Designing a minibinder against a DUF402 domain

This site posed a mixed chemical problem. On the target, a DUF402 domain-containing protein from Actinomycetes, an exposed strand edge offered backbone hydrogen bonds, while aromatic and acidic patches lay nearby. A binder had to bury greasy surface without stranding polar groups. All structures and binding effects here were computed, not measured, and may be mistaken.

Target sequence: MESGAAIRVEMTKWGDRPHWEYDGVYLGSDEHGEWLGFPVGTHYRRPGLDFVATFDGVTLVPAGGAAHLAAFNDERAKAAVYVDMTTPAAWEGHVLRSVDLDLDVVKLQDGTVYLDDEDEFAEHRVAYGYPDDVVAMAEASAASVLAAVTQGAAPYDGSAERWLGELALRRR

Starting binder, 67 residues: MKKKITVEELREILREAFGENINLDIPPELLEEKLPDGTPKAVQKILKFFWLLGMIPDEILDEYFER

Computed backbone of the complex, before any changes:
Amino acid sequence: MESGAAIRVEMTKWGDRPHWEYDGVYLGSDEHGEWLGFPVGTHYRRPGLDFVATFDGVTLVPAGGAAHLAAFNDERAKAAVYVDMTTPAAWEGHVLRSVDLDLDVVKLQDGTVYLDDEDEFAEHRVAYGYPDDVVAMAEASAASVLAAVTQGAAPYDGSAERWLGELALRRR
Amino acid sequence: MKKKITVEELREILREAFGENINLDIPPELLEEKLPDGTPKAVQKILKFFWLLGMIPDEILDEYFER
């Protein structure tokens, strides 16, 4: 996929339940995976809620089919890093699809790191009927990501700064 | 002392923060689950979500939740 190509993200909850949908731009790839850009003005939409972002963000689609999508936001957001535990994302043409599995790892601009939405995960694994292997995958990915973000291991070591810079240049 | 938040208060907070760049229409069934103080759980999660995005001031969040 070429740099600057238009893309769409289509997230669902388990069982083809609609979740977030939004449009962005393909920035490029590196050893960590593929990087997508979502500038100020991006229209995020889900059932019952839609809004227009006031911050720039880039999302890493990890290489190797990892069970998460990692968002890195500029200083206008409180969350510097926001990592969703998901099924491995897949492209269909220029549409990226993944299933959100509730658990999130958050790093605030002040460096605070925490795991979020454990209550939602506990509820949904029963209500939506997550298979045991999906539960195990989400929990393993959450633990791995939490450790990596806490330690500042790659790609949470500043690797996103290049891509946020590239997104900002495209807005000139 | 933290204030309790209603759906209408959330809508007002978001309208002040976003103007016309937001639409909130929470399905009534999602408002049935409550926190111990009676606040709909969905309302709390939405307010925290927008605070994480930098779109709700700390002062407003602090009226309703401990960070």

Initially, binder residues 21 to 25 ran along the target's strand edge, and the binder's third helix presented hydrophobic side chains and lysines. Each mutant was built on, and compared with, the working design, meaning the best so far. All mutations were in the binder.

Mutant 1 changed I to N at position 22 and L to V at position 52. I22 had packed against target L49 and F51; L52 had rested on target A79, with backbone hydrogen bonds to target K78 and A79. The changes decreased predicted affinity. N22 only grazed target D50, and binder N21 lost target V52. V52 in the binder kept its backbone bonds but packed on target Y82 instead. Poorer hydrophobic fit at either position could explain it.

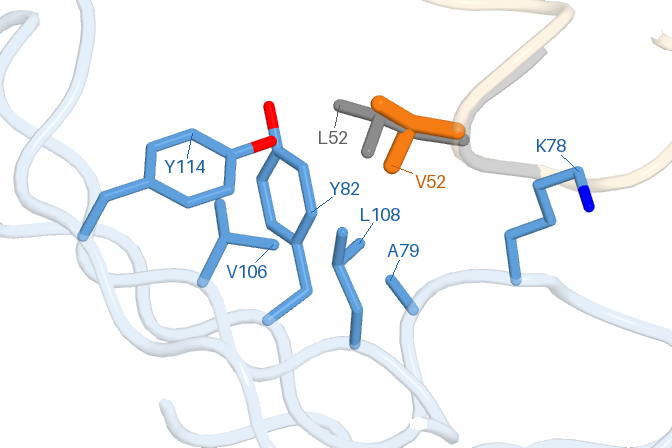
L52V near target K78, A79 and Y82, with the old side chain gray, the new one orange and target residues blue. Throughout, dashed lines are the polar contacts of just the one model drawn; the text counts only contacts that most of the models share.

Mutant 2 changed E to K at position 33 and L to R at position 53. E33 had sat near the like-charged target E123, and L53 against target F51 and F55. The pair likely made a looser binder. K33 formed a salt bridge with target E123, but R53 kept only target F55. Putting a charge among aromatic rings probably outweighed the new bridge.

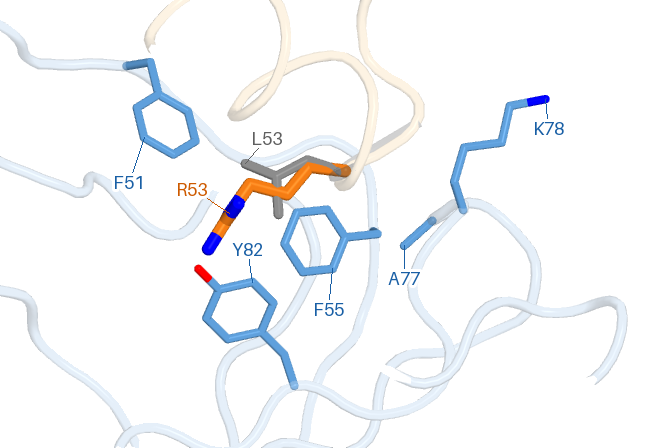
L53R beside target F51 and F55.

Mutant 3 changed N to D at position 23 and F to G at position 49. N23 had hydrogen-bonded to target D50, and F49 had packed against target W20 and F51. The short version: likely worse binding. D23 kept the backbone bond but brought two acids together, while G49 lost the aromatic packing. Either could have hurt.

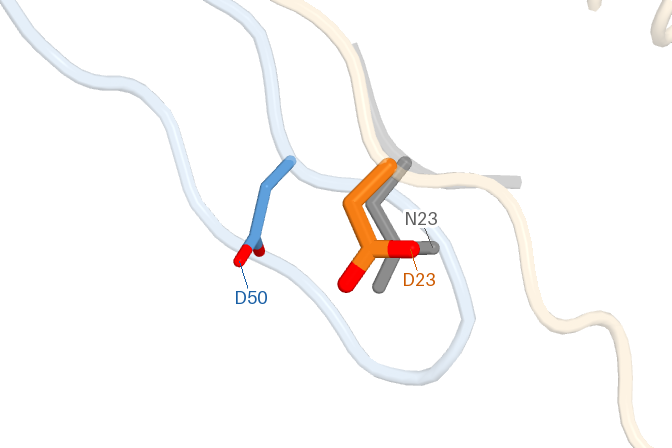
N23D next to target D50.

Mutant 4 changed N to A at position 21 and N to R at position 23. These strand-edge asparagines had bonded to target V52 and D50, respectively. With both mutations, predicted binding held about steady. A21 barely reached the strand, while R23 kept its backbone bond and added a salt bridge to target D50. Gain and loss may have cancelled, or both were small.

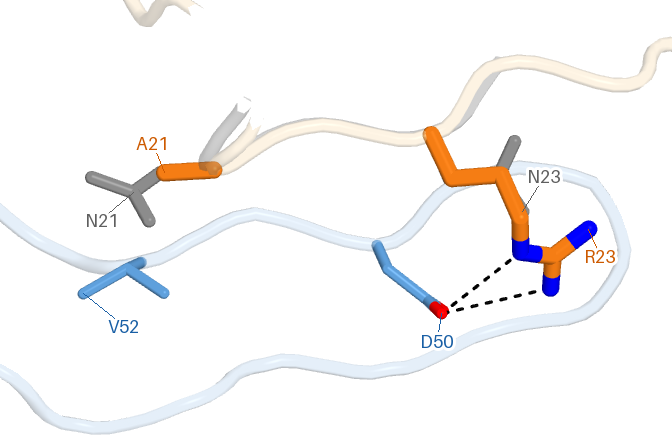
N21A and N23R along target D50 and V52.

Mutant 5 changed L to F at position 24 and K to I at position 41. L24 had brushed target G48 and L49, and K41 had formed a salt bridge with target D119. Predicted affinity was essentially unaltered. F24 still only brushed the target and I41 made no lasting contact, suggesting that this bridge was dispensable.

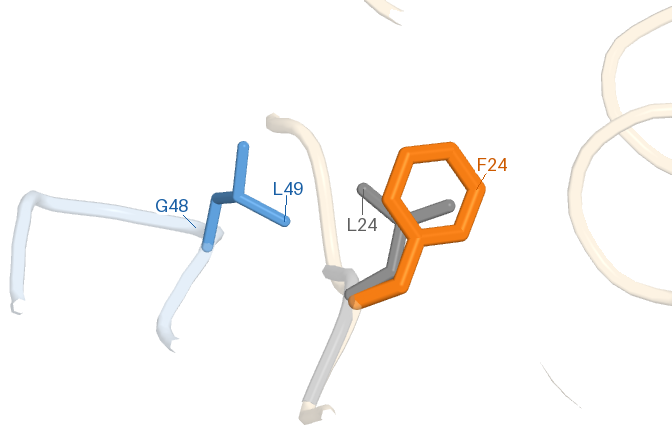
L24F near target G48 and L49.

Mutant 6 changed A to K at position 17, in the first helix, and I to V at position 56, in a loop. Neither had touched the target consistently. These likely made a tighter binder, and it became the working design. The new residues also stayed clear of the target, and binder K48 lost its bridge to target D116, so the contacts did not explain the gain.

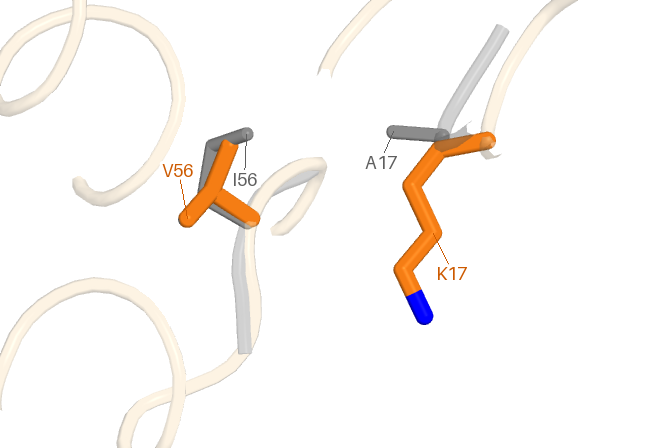
A17K and I56V, with no target residue close enough to draw.

Mutant 7 changed I to T at position 22 and L to F at position 53. Both originals had packed against target F51, with I22 also reaching target L49 and L53 target F55. In short, likely far worse binding. T22 barely met the strand, and F53 lay against target F55 and Y82. Both had let go of target F51, plausibly the shared cost.

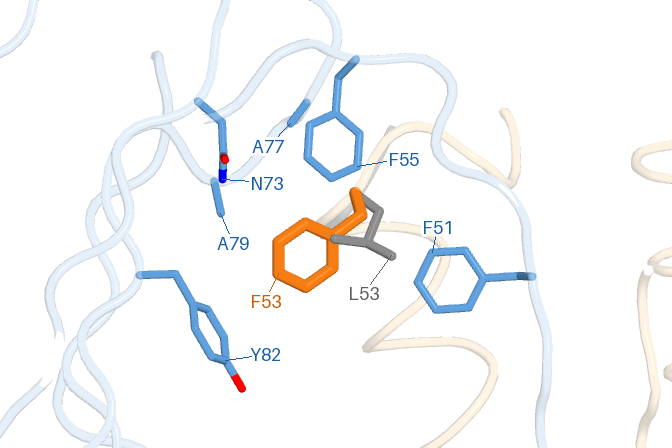
L53F among target F51, F55 and Y82.

Mutant 8 changed F to T at position 49 and L to A at position 52. F49 had covered target W20 and F51, and L52 target A79. Predicted binding weakened sharply. T49 made no steady contact, A52 retained only backbone bonds, and binder K41 and K45 lost target D119. The smaller side chains probably left hydrophobic surface uncovered.

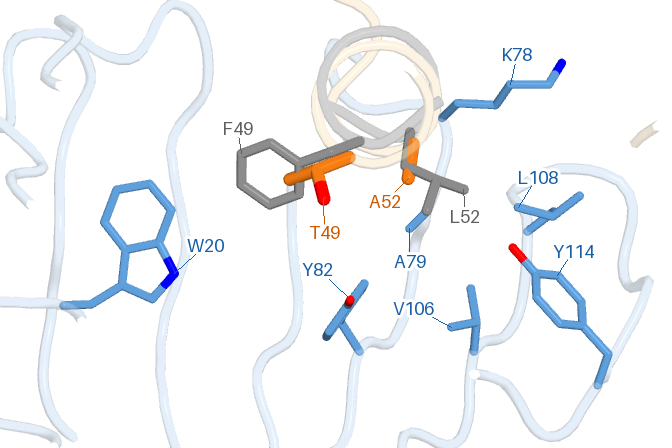
F49T and L52A near target W20, K78 and A79.

Mutant 9 changed E to K at position 33 and E to D at position 66. E33 had faced target E123, while E66 had no steady contact. The changes increased predicted affinity, and both were carried forward. K33 replaced repulsion with a salt bridge, and D66 stayed off the target. Charge reversal was the likelier cause, though it was not tested alone.

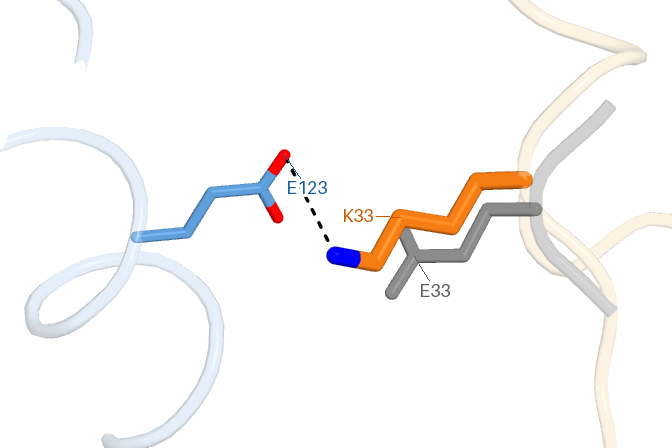
E33K beside target E123.

Mutant 10 changed F to Y at positions 49 and 50. Both rings had packed against target L49 and F51, and F49 also against target W20. This likely made a looser binder. The tyrosines kept those contacts; Y49 added target Y82, and Y50 hydrogen-bonded to the backbone of target D50. However, binder N21 lost target V52 and I22 lost target L49, so the hydroxyls may have disturbed the neighboring strand.

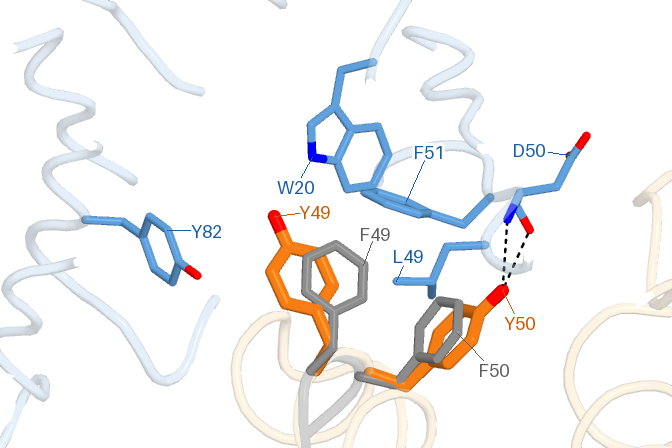
F49Y and F50Y near target W20, L49, D50 and F51.

Mutant 11 changed L to F at position 53 and M to Q at position 55. Both had touched target F51, and L53 also target F55. The verdict: likely much worse binding. F53 again shifted to target F55 and Y82, while Q55 hydrogen-bonded to target T54. That polar contact apparently could not repay the lost packing on target F51.

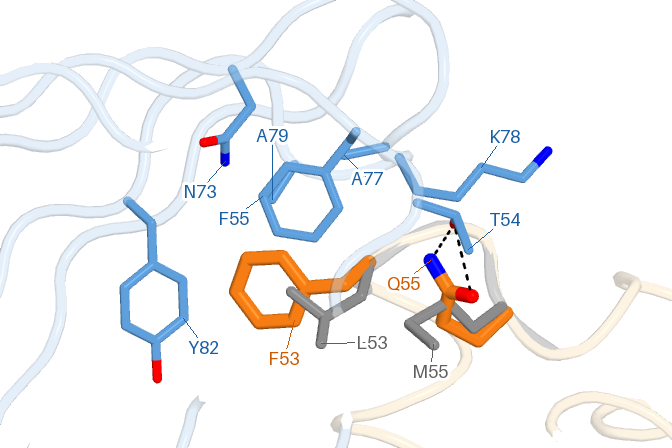
L53F and M55Q near target T54, F55 and Y82.

Mutant 12 changed F to W at position 49 and M to F at position 55. F49 had contacted target W20, L49 and F51, and M55 target F51. With these, modelled binding weakened. W49 kept only target W20, and the new F55 moved onto target T54. Although binder F18 picked up target F51, the bulkier replacements seemed to fit less well.

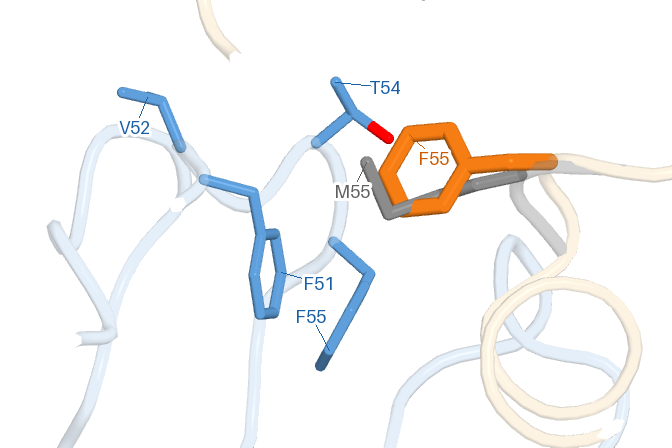
M55F near target F51 and T54.

Mutant 13 changed F to Q at position 18 and Q to R at position 44. Neither helical residue had a steady target contact in the working design. Predicted affinity increased, and both mutations were kept. Q18 just grazed target T54, and R44 made no lasting contact. Binder I22 even lost its packing, and K45 its bridge to target D119, so the contacts left this gain unexplained.

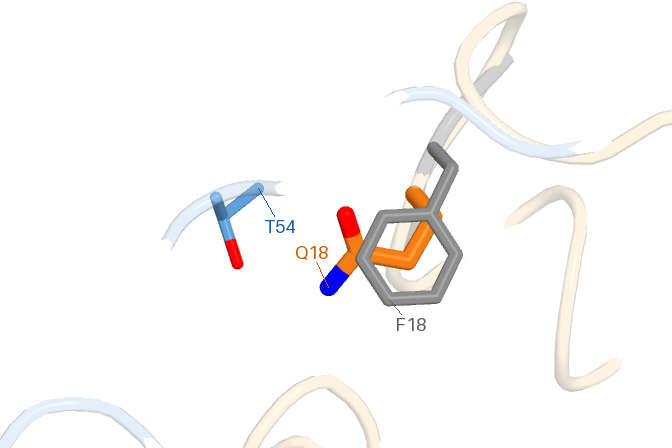
F18Q near target T54.

Mutant 14 changed N to A at position 21 and F to V at position 49. N21 had bonded to and packed against target V52, and F49 had lain on target W20 and F51. The result was likely a much looser binder. A21 barely touched the strand, and V49 made no steady contact. Since A21 had been tolerated in mutant 4, albeit alongside R23, losing the ring was the stronger suspect.

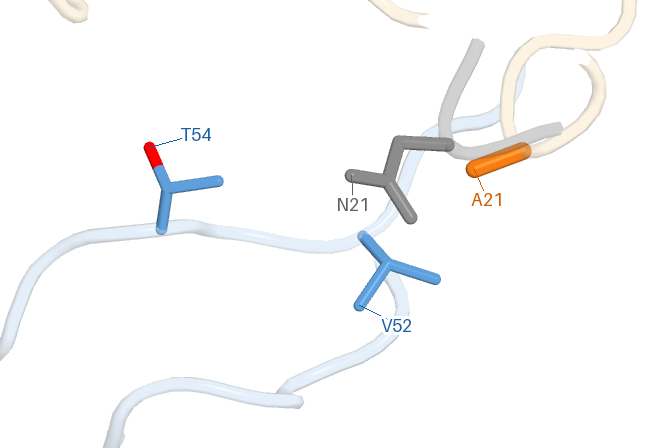
N21A near target V52 and T54.

Mutant 15 changed K to P at position 45 and G to A at position 54. K45 had formed salt bridges with target D117 and E120, and G54 had skimmed target R76, A77 and K78. In brief, likely far worse binding. P45 lost the bridges, and A54 pressed on target A77. Proline may have distorted the third helix, or the methyl may have crowded the target loop.

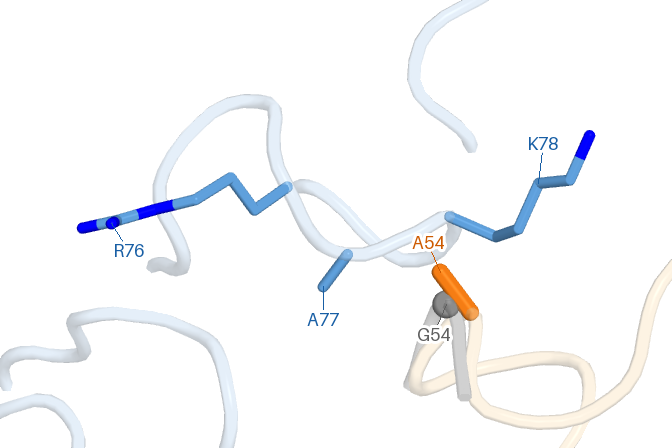
G54A beside target R76, A77 and K78.

Mutant 16 changed L to F at position 52 and G to V at position 54. L52 had held target K78 and A79 through backbone bonds and packed on the latter; G54 had barely met that loop. Predicted binding weakened greatly. F52 added packing on target Y82, V106, L108 and Y114, and V54 met target A77 and K78. The extra contact may have reflected crowding, or valine may have strained a turn suited to glycine.

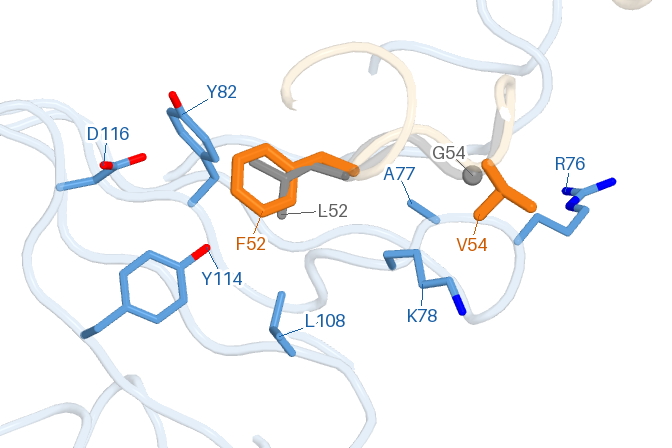
L52F and G54V near target A77, K78, Y82, L108 and Y114.

The best design overall was mutant 13, predicted to bind far better than the start, with a confidently modelled interface. It carried A17K, F18Q, E33K, Q44R, I56V and E66D.

Final sequence: MKKKITVEELREILREKQGENINLDIPPELLEKKLPDGTPKAVRKILKFFWLLGMVPDEILDEYFDR

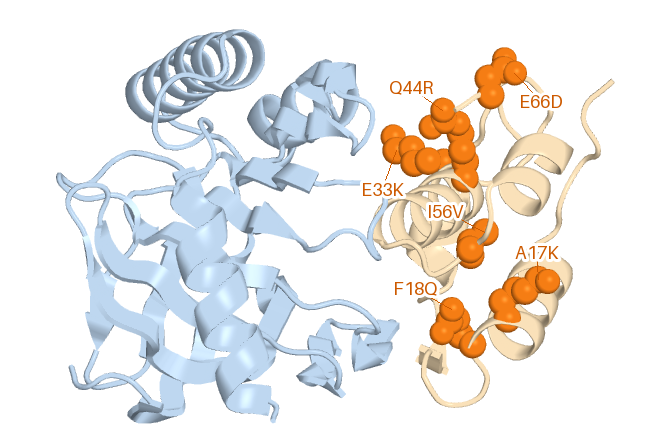
The final complex, with the target pale blue, the binder pale orange and the changed side chains as orange spheres.

The predictions favored a closely fitted hydrophobic core: binder F49, F50, L53 and M55 around target F51, with F49 also on target W20, W51 on target K78 and L108, and L52 on target A79. Phenylalanine looked best at 49, leucine at 52 and 53, and glycine at 54. Smaller, larger and more polar replacements all accompanied predicted losses, although paired mutations left individual blame uncertain.

Around that core, the predictions favored backbone pairing from binder 21, 23 and 25 to target V52, D50 and G48, with asparagine or possibly arginine at 23. They also favored complementary charges: binder K33 opposite target E123, K45 opposite target D117 and E120, and D58 opposite target K78. They argued against acids facing acids, proline in the third helix, and any added contact that cost packing on target F51.